# An antibody Fv against a DUF7684 domain-containing protein

A tryptophan on a strand, close to a cluster of helical aspartates, marks the site on this target, a DUF7684 domain-containing protein from Pseudomonadota. The binder is an antibody Fv. All structures and binding outcomes here are computer predictions, not measurements.

Target sequence: MNYIQVKEQEALPSIEHLYPFKCLVIISENVSQVRQDEISMWLVKSGCVVMCAWGISCSSWDDSVDYACIEMFNYNQPPPERFVLTTWHENESLDEAMFFLKHLISHPEHNLENIILLHISSKNQSKEIIAKFENA

Starting heavy and light chains: VH: EVQLVQSGAEVKKPGESLKISCKGSGYSFTKYYIGWVRQMPGEGLEWLGIIYPGDSDTKYSPSFQGQVTISVDKSINTAYLHWSSLKASDTAMYFCARLGAGKVEDYYIKRALDPWGQGTLVTVSS VL: EIQMTQSPSTLSASVGDRVTITCRASQSGISSLAWYQQKPGKAPKLLIYKIFYLESGVPSRFSASGSGTEFTLTISGLQPDDFATYYCQQEKNNSIAFGQGTKVEIK

Structure prediction before any mutation:
């Protein structure tokens, strides 16, 4: 599993080699709508096939990733193996969202072994977040 | 099968209260939003509001805020639409429908209304 | 909230015709748009969800597309069962908006 911290104004790393992967987006801070859309498109283009959102405005991140997929495929139905399954986890603890991503959700076209914990934050909390995920 | 079954037709006078029901079966009732939709005679569809039965989180259309109350009794898998004082202009067909959004178990989350209840005709006249 | 403007209000067509119905959204960034068919005295029936996915059991003569704020439902080779009223519906942040409806009538 991979922890990636992302801030408002930094280059997004190359993660295409992790295709196909599932991602938990942990939103600890707001970013601009432009940045949110950029991150969402980056996830879809990089091979994300499951995205679970938790934290601040998590339903809007679900919308952003759905829209990114629609735009990437130019309003055509994606191939089944590229369909991005999205969920958001309002009124849940981070532990509950992690359990859902780790154990409950699956993609009909993939056996997903590659996991990204994407932390939208100006602070690095990798030790805490990785430890929570390992215990989930 | 997944079904929404609504209470029967109502004939009421202005100023009376009314509570109509929508009972869900064949799925995890608390895991899906339930929406209420109005259709006045010869008119289109109008969204009234939506409720998440798991925690009763409710959102109303701005046009209907304060005019109706949406509630659930999750022990009997039933959603309700309630008027404290009916007007003649409330004469309409009322539908409940399940929204496939949020914490949905289906991997292809539809974000659409399916299924719909059969409708409850409400007639308000002197 | 997002408003949906649907056109035309009424459309006269013959069996075998190709029919196109349009919805326009007041805002961009739409990821969730559905189409419904409704016959008199009946509840609406889901045809299309998430802009272009065909609901199970819906005939392949139904299709849909979108671009920006404009979304279309197309019926290729209209059948007698297709004379009905059609609605688009958008959902965003648990708010729902319907188009005004398009009645498809026999010519």
């Amino acid at each position: 599993m991979n922890y990636i911290q992302v801030k408002e104004q930094e280059a997004l790393p190359s993660i295409e080699h992790l295709y196909p992967f599932k991602c938990l987006v942990i939103i600890s801070e707001n970013v601009s709508q432009v940045r949110q859309d950029e991150i969402s498109m980056w996830l879809v283009k990089s091979g994300c096939v499951v995205m679970c959102a938790w934290g601040i405005s998590c339903s809007s991140w679900d919308d952003s990733v759905d829209y990114a997929c629609i735009e990437m495929f130019n309003y055509n139905q994606p191939p089944p193996e590229r369909f991005v399954l999205t969920t958001w986890h309002e009124n849940e603890s981070l532990d509950e969202a992690m359990f859902f991503l780790k154990h409950l959700i699956s993609h009909p076209e993939h056996n997903l072994e590659n996991i990204i914990l994407l932390h939208i934050s100006s602070k690095n909390q990798s030790k805490e977040i990785i430890a929570k995920f390992e215990n989930a | 099968e997944v079904q929404l079954v609504q209470s029967g037709a109502e004939v009421k006078k202005p100023g009376e209260s009314l509570k109509i029901s929508c009972k869900g079966s064949g799925y995890s009732f608390t895991k899906y939003y339930i929406g209420w939709v109005r259709q006045m005679p010869g008119e289109g569809l109008e969204w009234l509001g939506i409720i998440y039965p798991g925690d009763s989180d409710t959102k109303y259309s701005p046009s209907f805020q304060g005019q109706v109350t949406i509630s659930v009794d999750k022990s009997i898998n039933t959603a309700y639409l309630h008027w404290s004082s009916l007007k003649a202009s409330d004469t309409a067909m009322y539908f409940c429908a399940r929204l496939g959004a949020g914490k949905v178990e289906d991997y292809y989350i539809k974000r659409a209304l399916d299924p719909w209840g059969q409708g409850t005709l409400v007639t308000v006249s002197s | 909230e997002i408003q949906m403007t649907q056109s035309p209000s009424t459309l006269s067509a013959s069996v075998g015709d190709r029919v196109t119905i349009t919805c326009r959204a007041s805002q961009s960034g739409i990821s969730s748009l559905a189409w419904y068919q409704q016959k008199p005295g009946k509840a609406p029936k889901l045809l299309i969800y998430k802009i272009f996915y065909l609901e199970s059991g819906v005939p392949s003569r139904f299709s849909a597309s979108g671009s920006g704020t404009e979304f279309t439902l197309t019926i290729s080779g209209l059948q007698p069962d297709d004379f009905a009223t059609y609605y688009c519906q958008q959902e965003k942040n648990n708010s729902i908006a319907f188009g005004q409806g398009t009645k498809v009538e026999i010519k």

Numbering is sequential along each chain, and binder residues are labelled heavy or light. At the start, heavy R111 lies against the tryptophan, target W88, and forms salt bridges with target D62 and D63. Light K50 pairs with target D66, while the next residues of CDR-L2 cover target I70, F83 and the loop from Y75 to Q77. Heavy Y107 rests on target L85 and P108, and heavy D55 hydrogen-bonds to target N91. Each design is made from, and compared with, the best so far, called the template.

## CDR-L2, CDR-L1 and the acidic patch

Flag on light I51V: a possible affinity loss, as the model predicts weaker binding. In CDR-L2, the isoleucine sits against target I70 and Y75. Valine keeps the branched shape but is a carbon smaller, so it may fill that hydrophobic space less well in this template. The mutant has no reliable modelled placement to confirm this, and it is dropped.

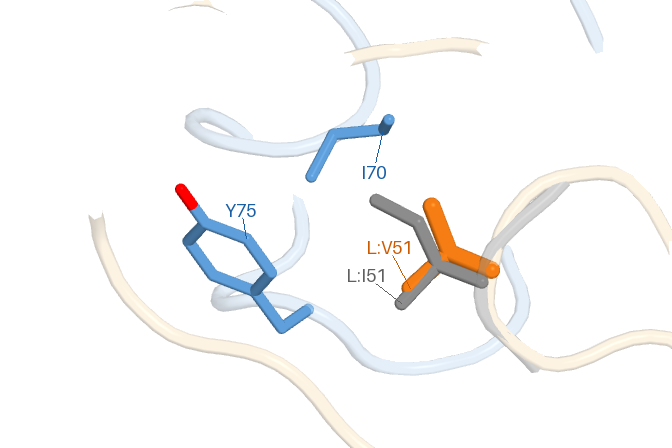
Light I51V beside target I70 and Y75, with the old side chain in gray, the new one in orange and target residues in blue. Only one of the repeated predictions is pictured each time, with dashes for its possible hydrogen bonds; only those that persist from model to model count as bonds in the text.

Logged heavy Y107L + heavy R111W + light F52V + light N93L. Predicted affinity for the target: worsened. Tryptophan cannot replace the salt bridges of heavy R111 to target D62 and D63. Aromatic rings also disappear from heavy 107, over target L85 and P108, and from light 52, along target Y75, N76 and Q77. Light N93 only grazes target S59 and D63. The new complex is too uncertain to read, and no single mutation can be blamed. The template stays.

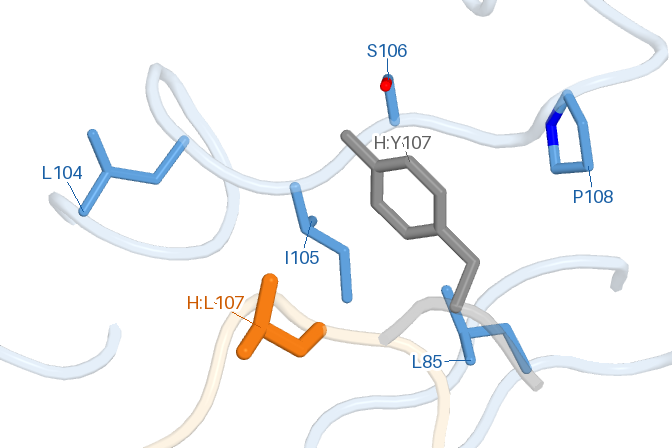
Heavy Y107L laid onto the template's pose, near target L85, I105 and P108.

Where light Y53I is made, the binder's computed affinity slips. This CDR-L2 tyrosine lies against target Q77 and F83. A flat ring can cover an amide and meet another aromatic ring in a way that a short, branched isoleucine probably cannot. That inference rests on the old contacts, since the new ones are unresolved. The tyrosine is kept.

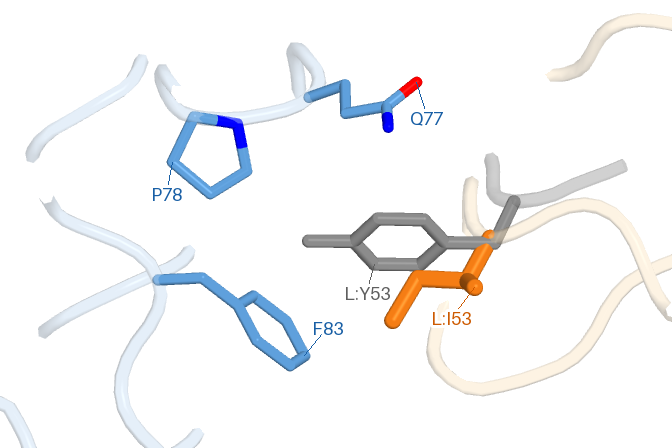
Light Y53I with target Q77, P78 and F83.

Following heavy Y108F + heavy R111A + light I30D + light F52N, predicted binding is sharply reduced. Alanine removes both the charge that heavy R111 offers target D62 and D63 and its reach to target W88. Asparagine replaces the ring that light F52 lays along the target Y75 loop. Heavy Y108 only brushes target F83 and L85, as light I30 does target Y67 and I70, but the new aspartate brings negative charge toward an already acidic surface. Any of these could contribute, and the model settles on no trustworthy arrangement. None is retained.

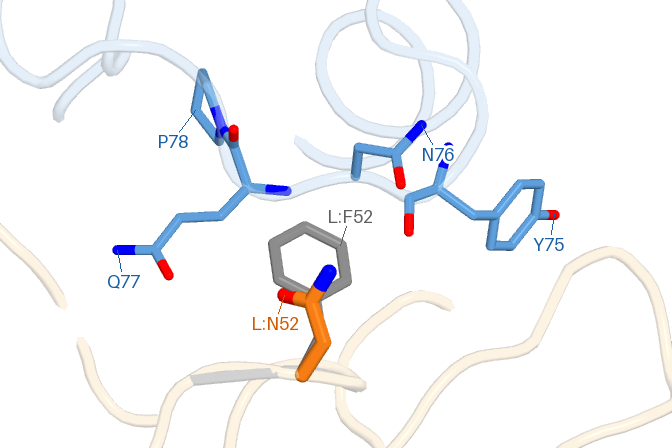
Light F52N overlaid on the template's pose, with target Y75, N76, Q77 and P78.

With light G29I, modelled binding weakens. The CDR-L1 glycine makes only glancing contact with target Y67, and the isoleucine's contacts cannot be assigned, so they do not explain the result. A side chain that branches close to the backbone may suit this loop poorly. The starting design remains the template.

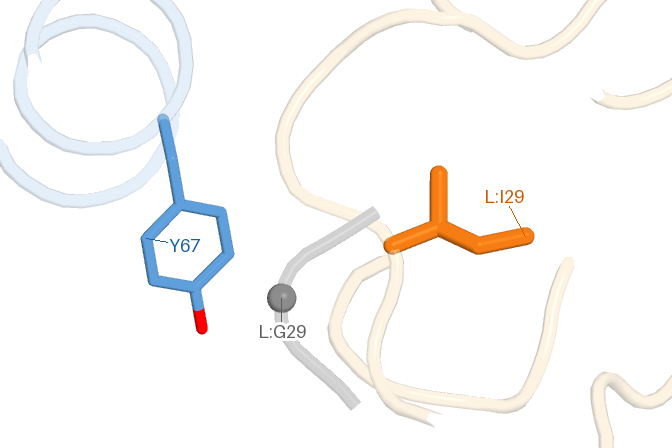
Light G29I placed on the template's pose, next to target Y67.

Once heavy Y107F + heavy I109A + light K50E + light F52I is introduced, the Fv is predicted to become a much weaker binder. Light K50 forms a salt bridge with target D66, so glutamate there would set acid against acid. That is a plausible cause, though it is not isolated. Light 52 also loses its ring at the target Y75 loop, heavy 107 loses its hydroxyl near target L85, and heavy 109 shrinks where it skims target T86. No dependable geometry emerges, and the set is discarded.

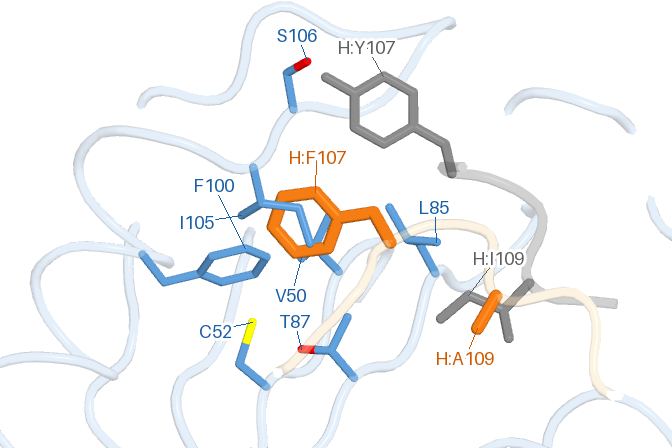
Heavy Y107F + heavy I109A laid onto the template's pose, with target L85, T87, F100 and I105.

Flag on heavy I109L + heavy R111D + light Y53R + light N93H: a possible affinity loss, with predicted binding below the template's. Aspartate at heavy 111 would face target D62 and D63 with a like charge, and arginine at light 53 gives up the ring that meets target Q77 and F83. Heavy I109 and light N93 are marginal contacts to begin with. Repulsion is a reasonable guess, but the mutations come together and the binding mode is uncertain. The template is unchanged.

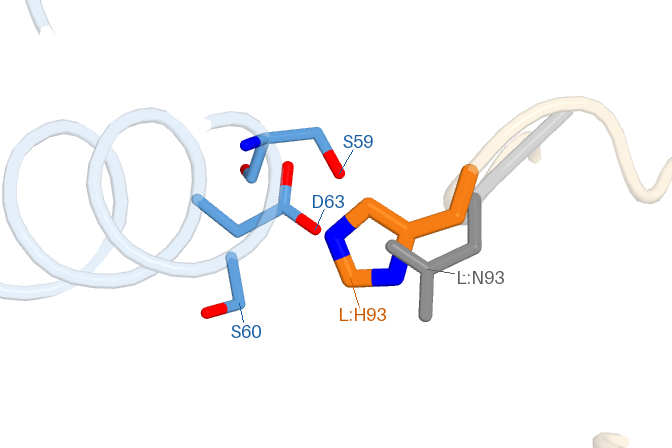
Light N93H overlaid on the template's pose, near target S59, S60 and D63.

## CDR-H3 along the W88 strand

Logged heavy K103H. Predicted affinity for the target: improved. The lysine scarcely reaches target W88 and E90, whereas the histidine's backbone hydrogen-bonds to the backbone of target W88. Heavy I109 also comes to rest on target T87. Because the new bond involves main-chain atoms, histidine probably helps indirectly, by letting CDR-H3 settle against the strand. This design becomes the template.

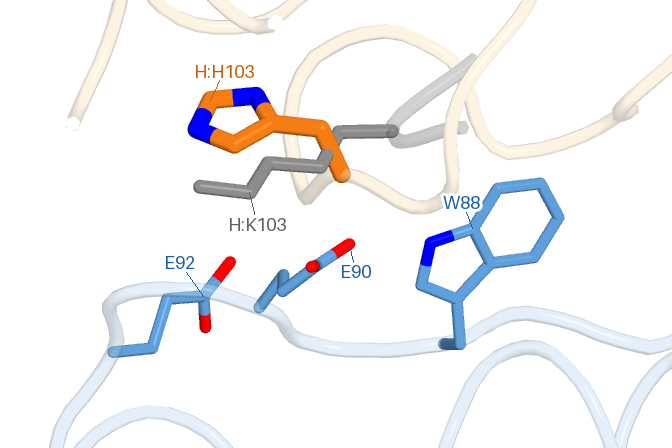
Heavy K103H with target W88, E90 and E92.

Where heavy L99R + light I96V is made, the binder's computed affinity climbs steeply. Neither original residue has a lasting contact with the target. Afterwards, heavy R99 just reaches target W88 and E90, and light V96 in CDR-L3 still makes no steady contact.

The larger changes are elsewhere. Heavy Y33 gains a hydrogen bond to target N91, heavy Y107 settles on target L85, and heavy K110 forms a salt bridge with target D62. Meanwhile heavy H103 loses its backbone bond to target W88, heavy I109 leaves target T87, and light Y53 leaves target F83. The pair seems to reposition the binding loops, and extra positive charge may suit the acidic site, but the credit cannot be divided. Both mutations enter the template.

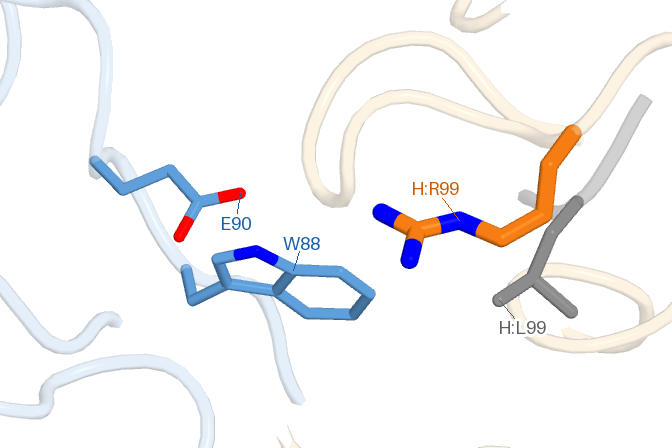
Heavy L99R beside target W88 and E90.

Following heavy Y33W + heavy K110I + light I51Y + light Y53K, predicted binding is greatly reduced. In the template, heavy K110 pairs with target D62 and D66, hydrogen-bonds to the side chain and backbone of target T86, and leans on target W88. Isoleucine can make none of those polar contacts. Tryptophan at heavy 33 in CDR-H1 lacks the hydroxyl of the tyrosine that bonds to target E90 and N91. The light mutations add bulk at target I70 and Y75 and remove the ring at target Q77. The mutant cannot be placed with confidence, so these remain candidate causes. The template stands.

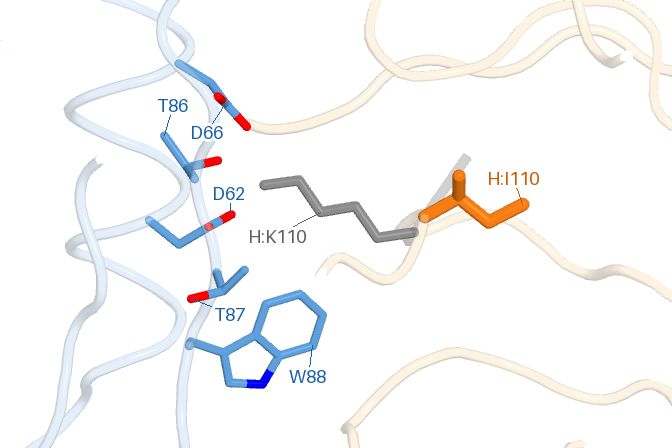
Heavy K110I among target D62, D66, T86, T87 and W88.

## Around target Y67 and F83

With heavy Y108L + light G29K + light I51V + light S95T, modelled binding improves. Where glycine only skims target D63 and Y67, light K29 lies along target Y67 and reaches a salt bridge with target D37. Unlike the isoleucine tried here earlier, lysine offers a flexible, unbranched stem with a charged tip. Heavy L108 keeps the tyrosine's contact with target F83 and adds target L85. Heavy R111 regains its salt bridge to target D63, and light S31 trades packing on that residue for a hydrogen bond to its backbone.

Light 95 has no steady contact before or after. Light V51 loosens its hold on target I70 and Y75, and given its earlier result alone, it may simply be carried by the other mutations. All four pass into the new template.

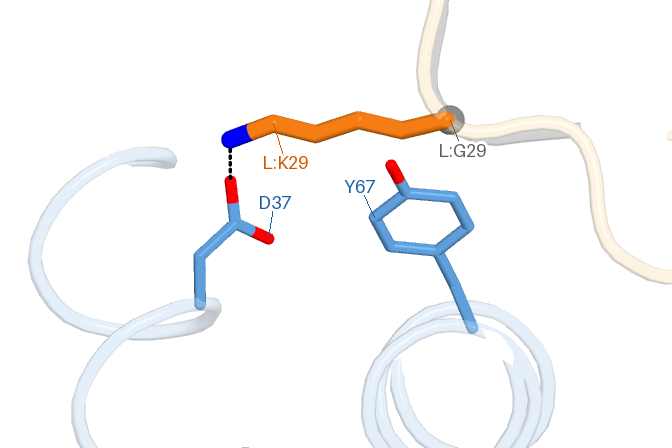
Light G29K with target D37 and Y67.

Once heavy Y33F + heavy H103F + light K50I + light Y53G is introduced, the Fv is expected to be a far weaker binder. Without its hydroxyl, heavy 33 no longer hydrogen-bonds to target E90 and N91. Heavy F103 still lies against target H89 and E92, but lacks the histidine's hydrogen bond to E92 and its contact with target W88. Light I50 abandons the salt bridge to target D66, and light G53 has no side chain to cover target Q77 and F83. Nearby, light F52 leaves target Y75, and light S31 swaps its bond to the target D63 backbone for packing. The cost is probably shared among several of these losses, and nothing is carried forward.

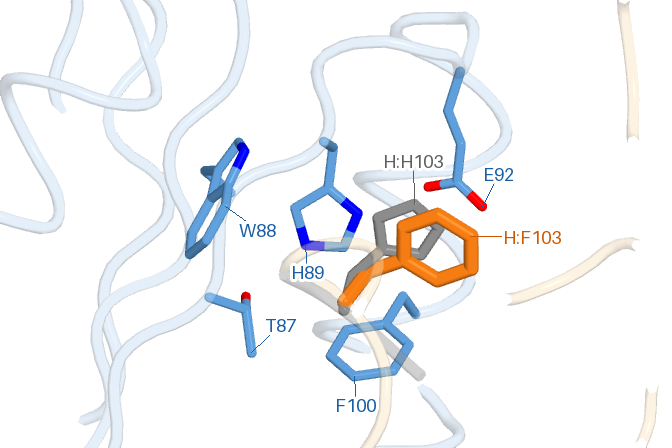
Heavy H103F with target W88, H89, E92 and F100.

## CDR-H3 between target F100 and N91

Flag on heavy V104T + heavy Y107M + heavy D114N + light E55L: a possible affinity gain, as the model predicts tighter binding. Only heavy 107 is in steady contact with the target. Methionine, flexible and nonpolar, keeps the tyrosine's contacts with target L85, T87 and F100 but lets go of target I105. Heavy H103 shifts from target W88 to F100, and light F52 picks up target I70. Heavy D114N and light E55L each remove a negative charge, which could ease the approach to an acidic surface, though the contacts alone do not explain the gain. This design is the new template.

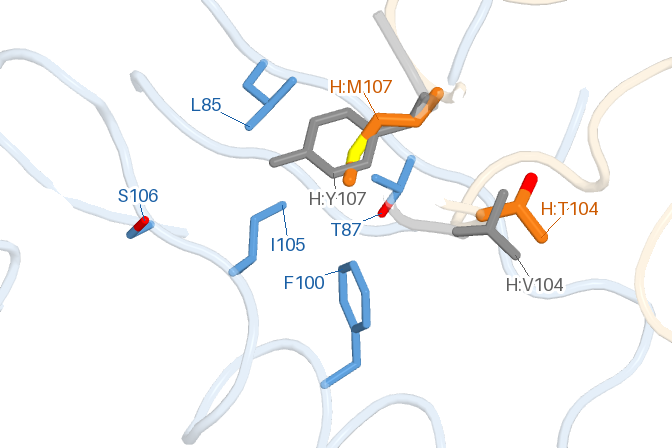
Heavy Y107M + heavy V104T near target L85, T87, F100 and I105.

Logged heavy A101W + light S31K. Predicted affinity for the target: much worsened. Locally, both mutations look productive. The alanine hardly meets target W88 and N91, whereas tryptophan spreads across target W88 through N91, and light K31 forms a salt bridge with target D63.

However, the small serine's hydrogen bonds to target D63 and its contact with target D66 are gone. Heavy G102 loses its backbone bond to target W88, heavy M107 leaves target T87, and heavy K110 loses its salt bridge to target D66. New packing by heavy H103 on target T87 and heavy K110 on target W88 evidently does not compensate. Bulk at one or both positions may push neighbouring residues out of place. The pair is dropped.

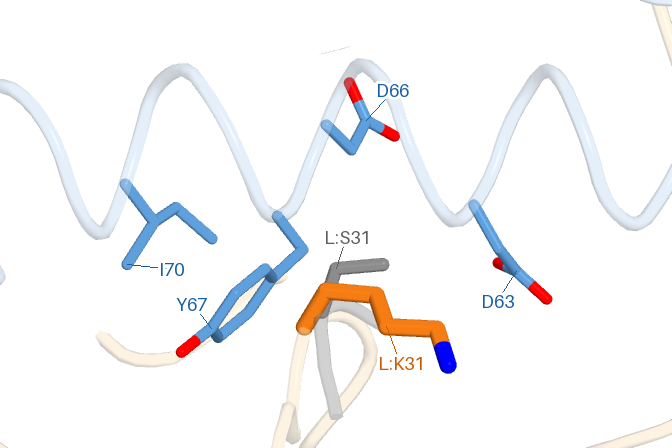
Light S31K with target D63, D66, Y67 and I70.

Where heavy A101S is made, the binder's predicted affinity is roughly preserved. Serine keeps the alanine's faint contact with target W88, loses the equally faint one with target N91, and adds no hydrogen bond to the target. Another small side chain appears to be tolerated here. The template keeps its alanine.

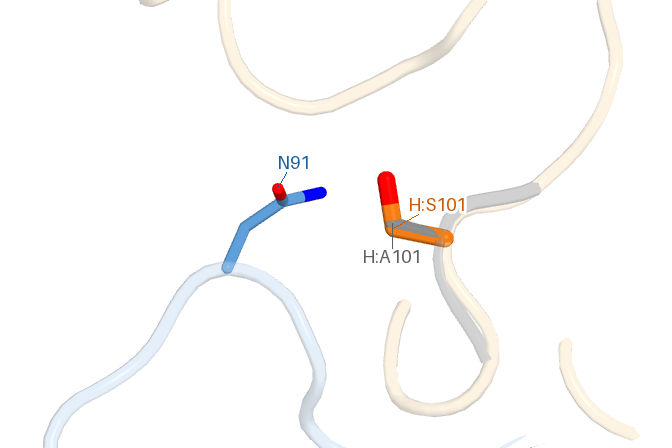
Heavy A101S beside target N91.

## The whole interface

The best design carries heavy L99R + K103H + V104T + Y107M + Y108L + D114N and light G29K + I51V + E55L + S95T + I96V. It is predicted to bind far better than the starting Fv, and its interface is modelled with confidence.

Final heavy and light chains: VH: EVQLVQSGAEVKKPGESLKISCKGSGYSFTKYYIGWVRQMPGEGLEWLGIIYPGDSDTKYSPSFQGQVTISVDKSINTAYLHWSSLKASDTAMYFCARRGAGHTEDMLIKRALNPWGQGTLVTVSS VL: EIQMTQSPSTLSASVGDRVTITCRASQSKISSLAWYQQKPGKAPKLLIYKVFYLLSGVPSRFSASGSGTEFTLTISGLQPDDFATYYCQQEKNNTVAFGQGTKVEIK

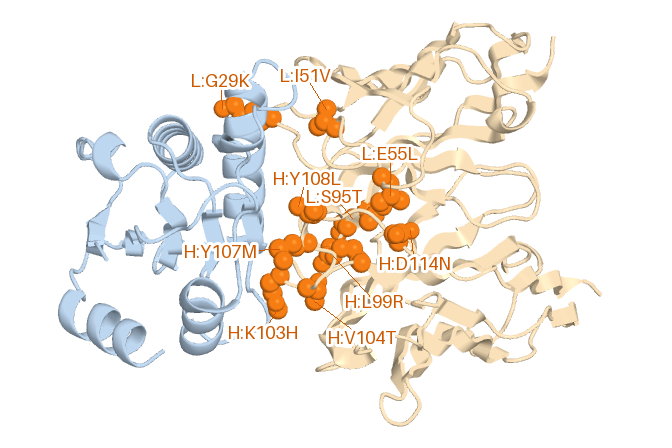
The whole final complex, with the target in pale blue, the binder in pale orange and side chains that differ from the start as orange spheres.

The predictions favor long, positive side chains aimed at the target's aspartates. Heavy K110 meets target D62 and D66, heavy R111 meets target D62 and D63, light K50 meets target D66, and light K29 reaches target D37. Along the strand and the loop after it, they favor close polar contacts: the heavy G102 backbone bonded to target W88, histidine at heavy 103 beside target H89 and E92, and tyrosine at heavy 33 for target E90 and N91. Only heavy K103H earns a predicted gain alone; the other retained mutations, including those outside the contact surface, are supported as groups.

On the less charged surfaces, the predictions favor aromatic rings at light 52 and 53, over the target Y75 loop and F83. Methionine and leucine suffice at heavy 107 and 108, over target F83, L85 and F100. They disfavor designs that neutralize or reverse the charges facing the aspartates, strip the CDR-L2 rings, put isoleucine at light 29, or enlarge heavy 101 and light 31 together, where new contacts come at the expense of established ones.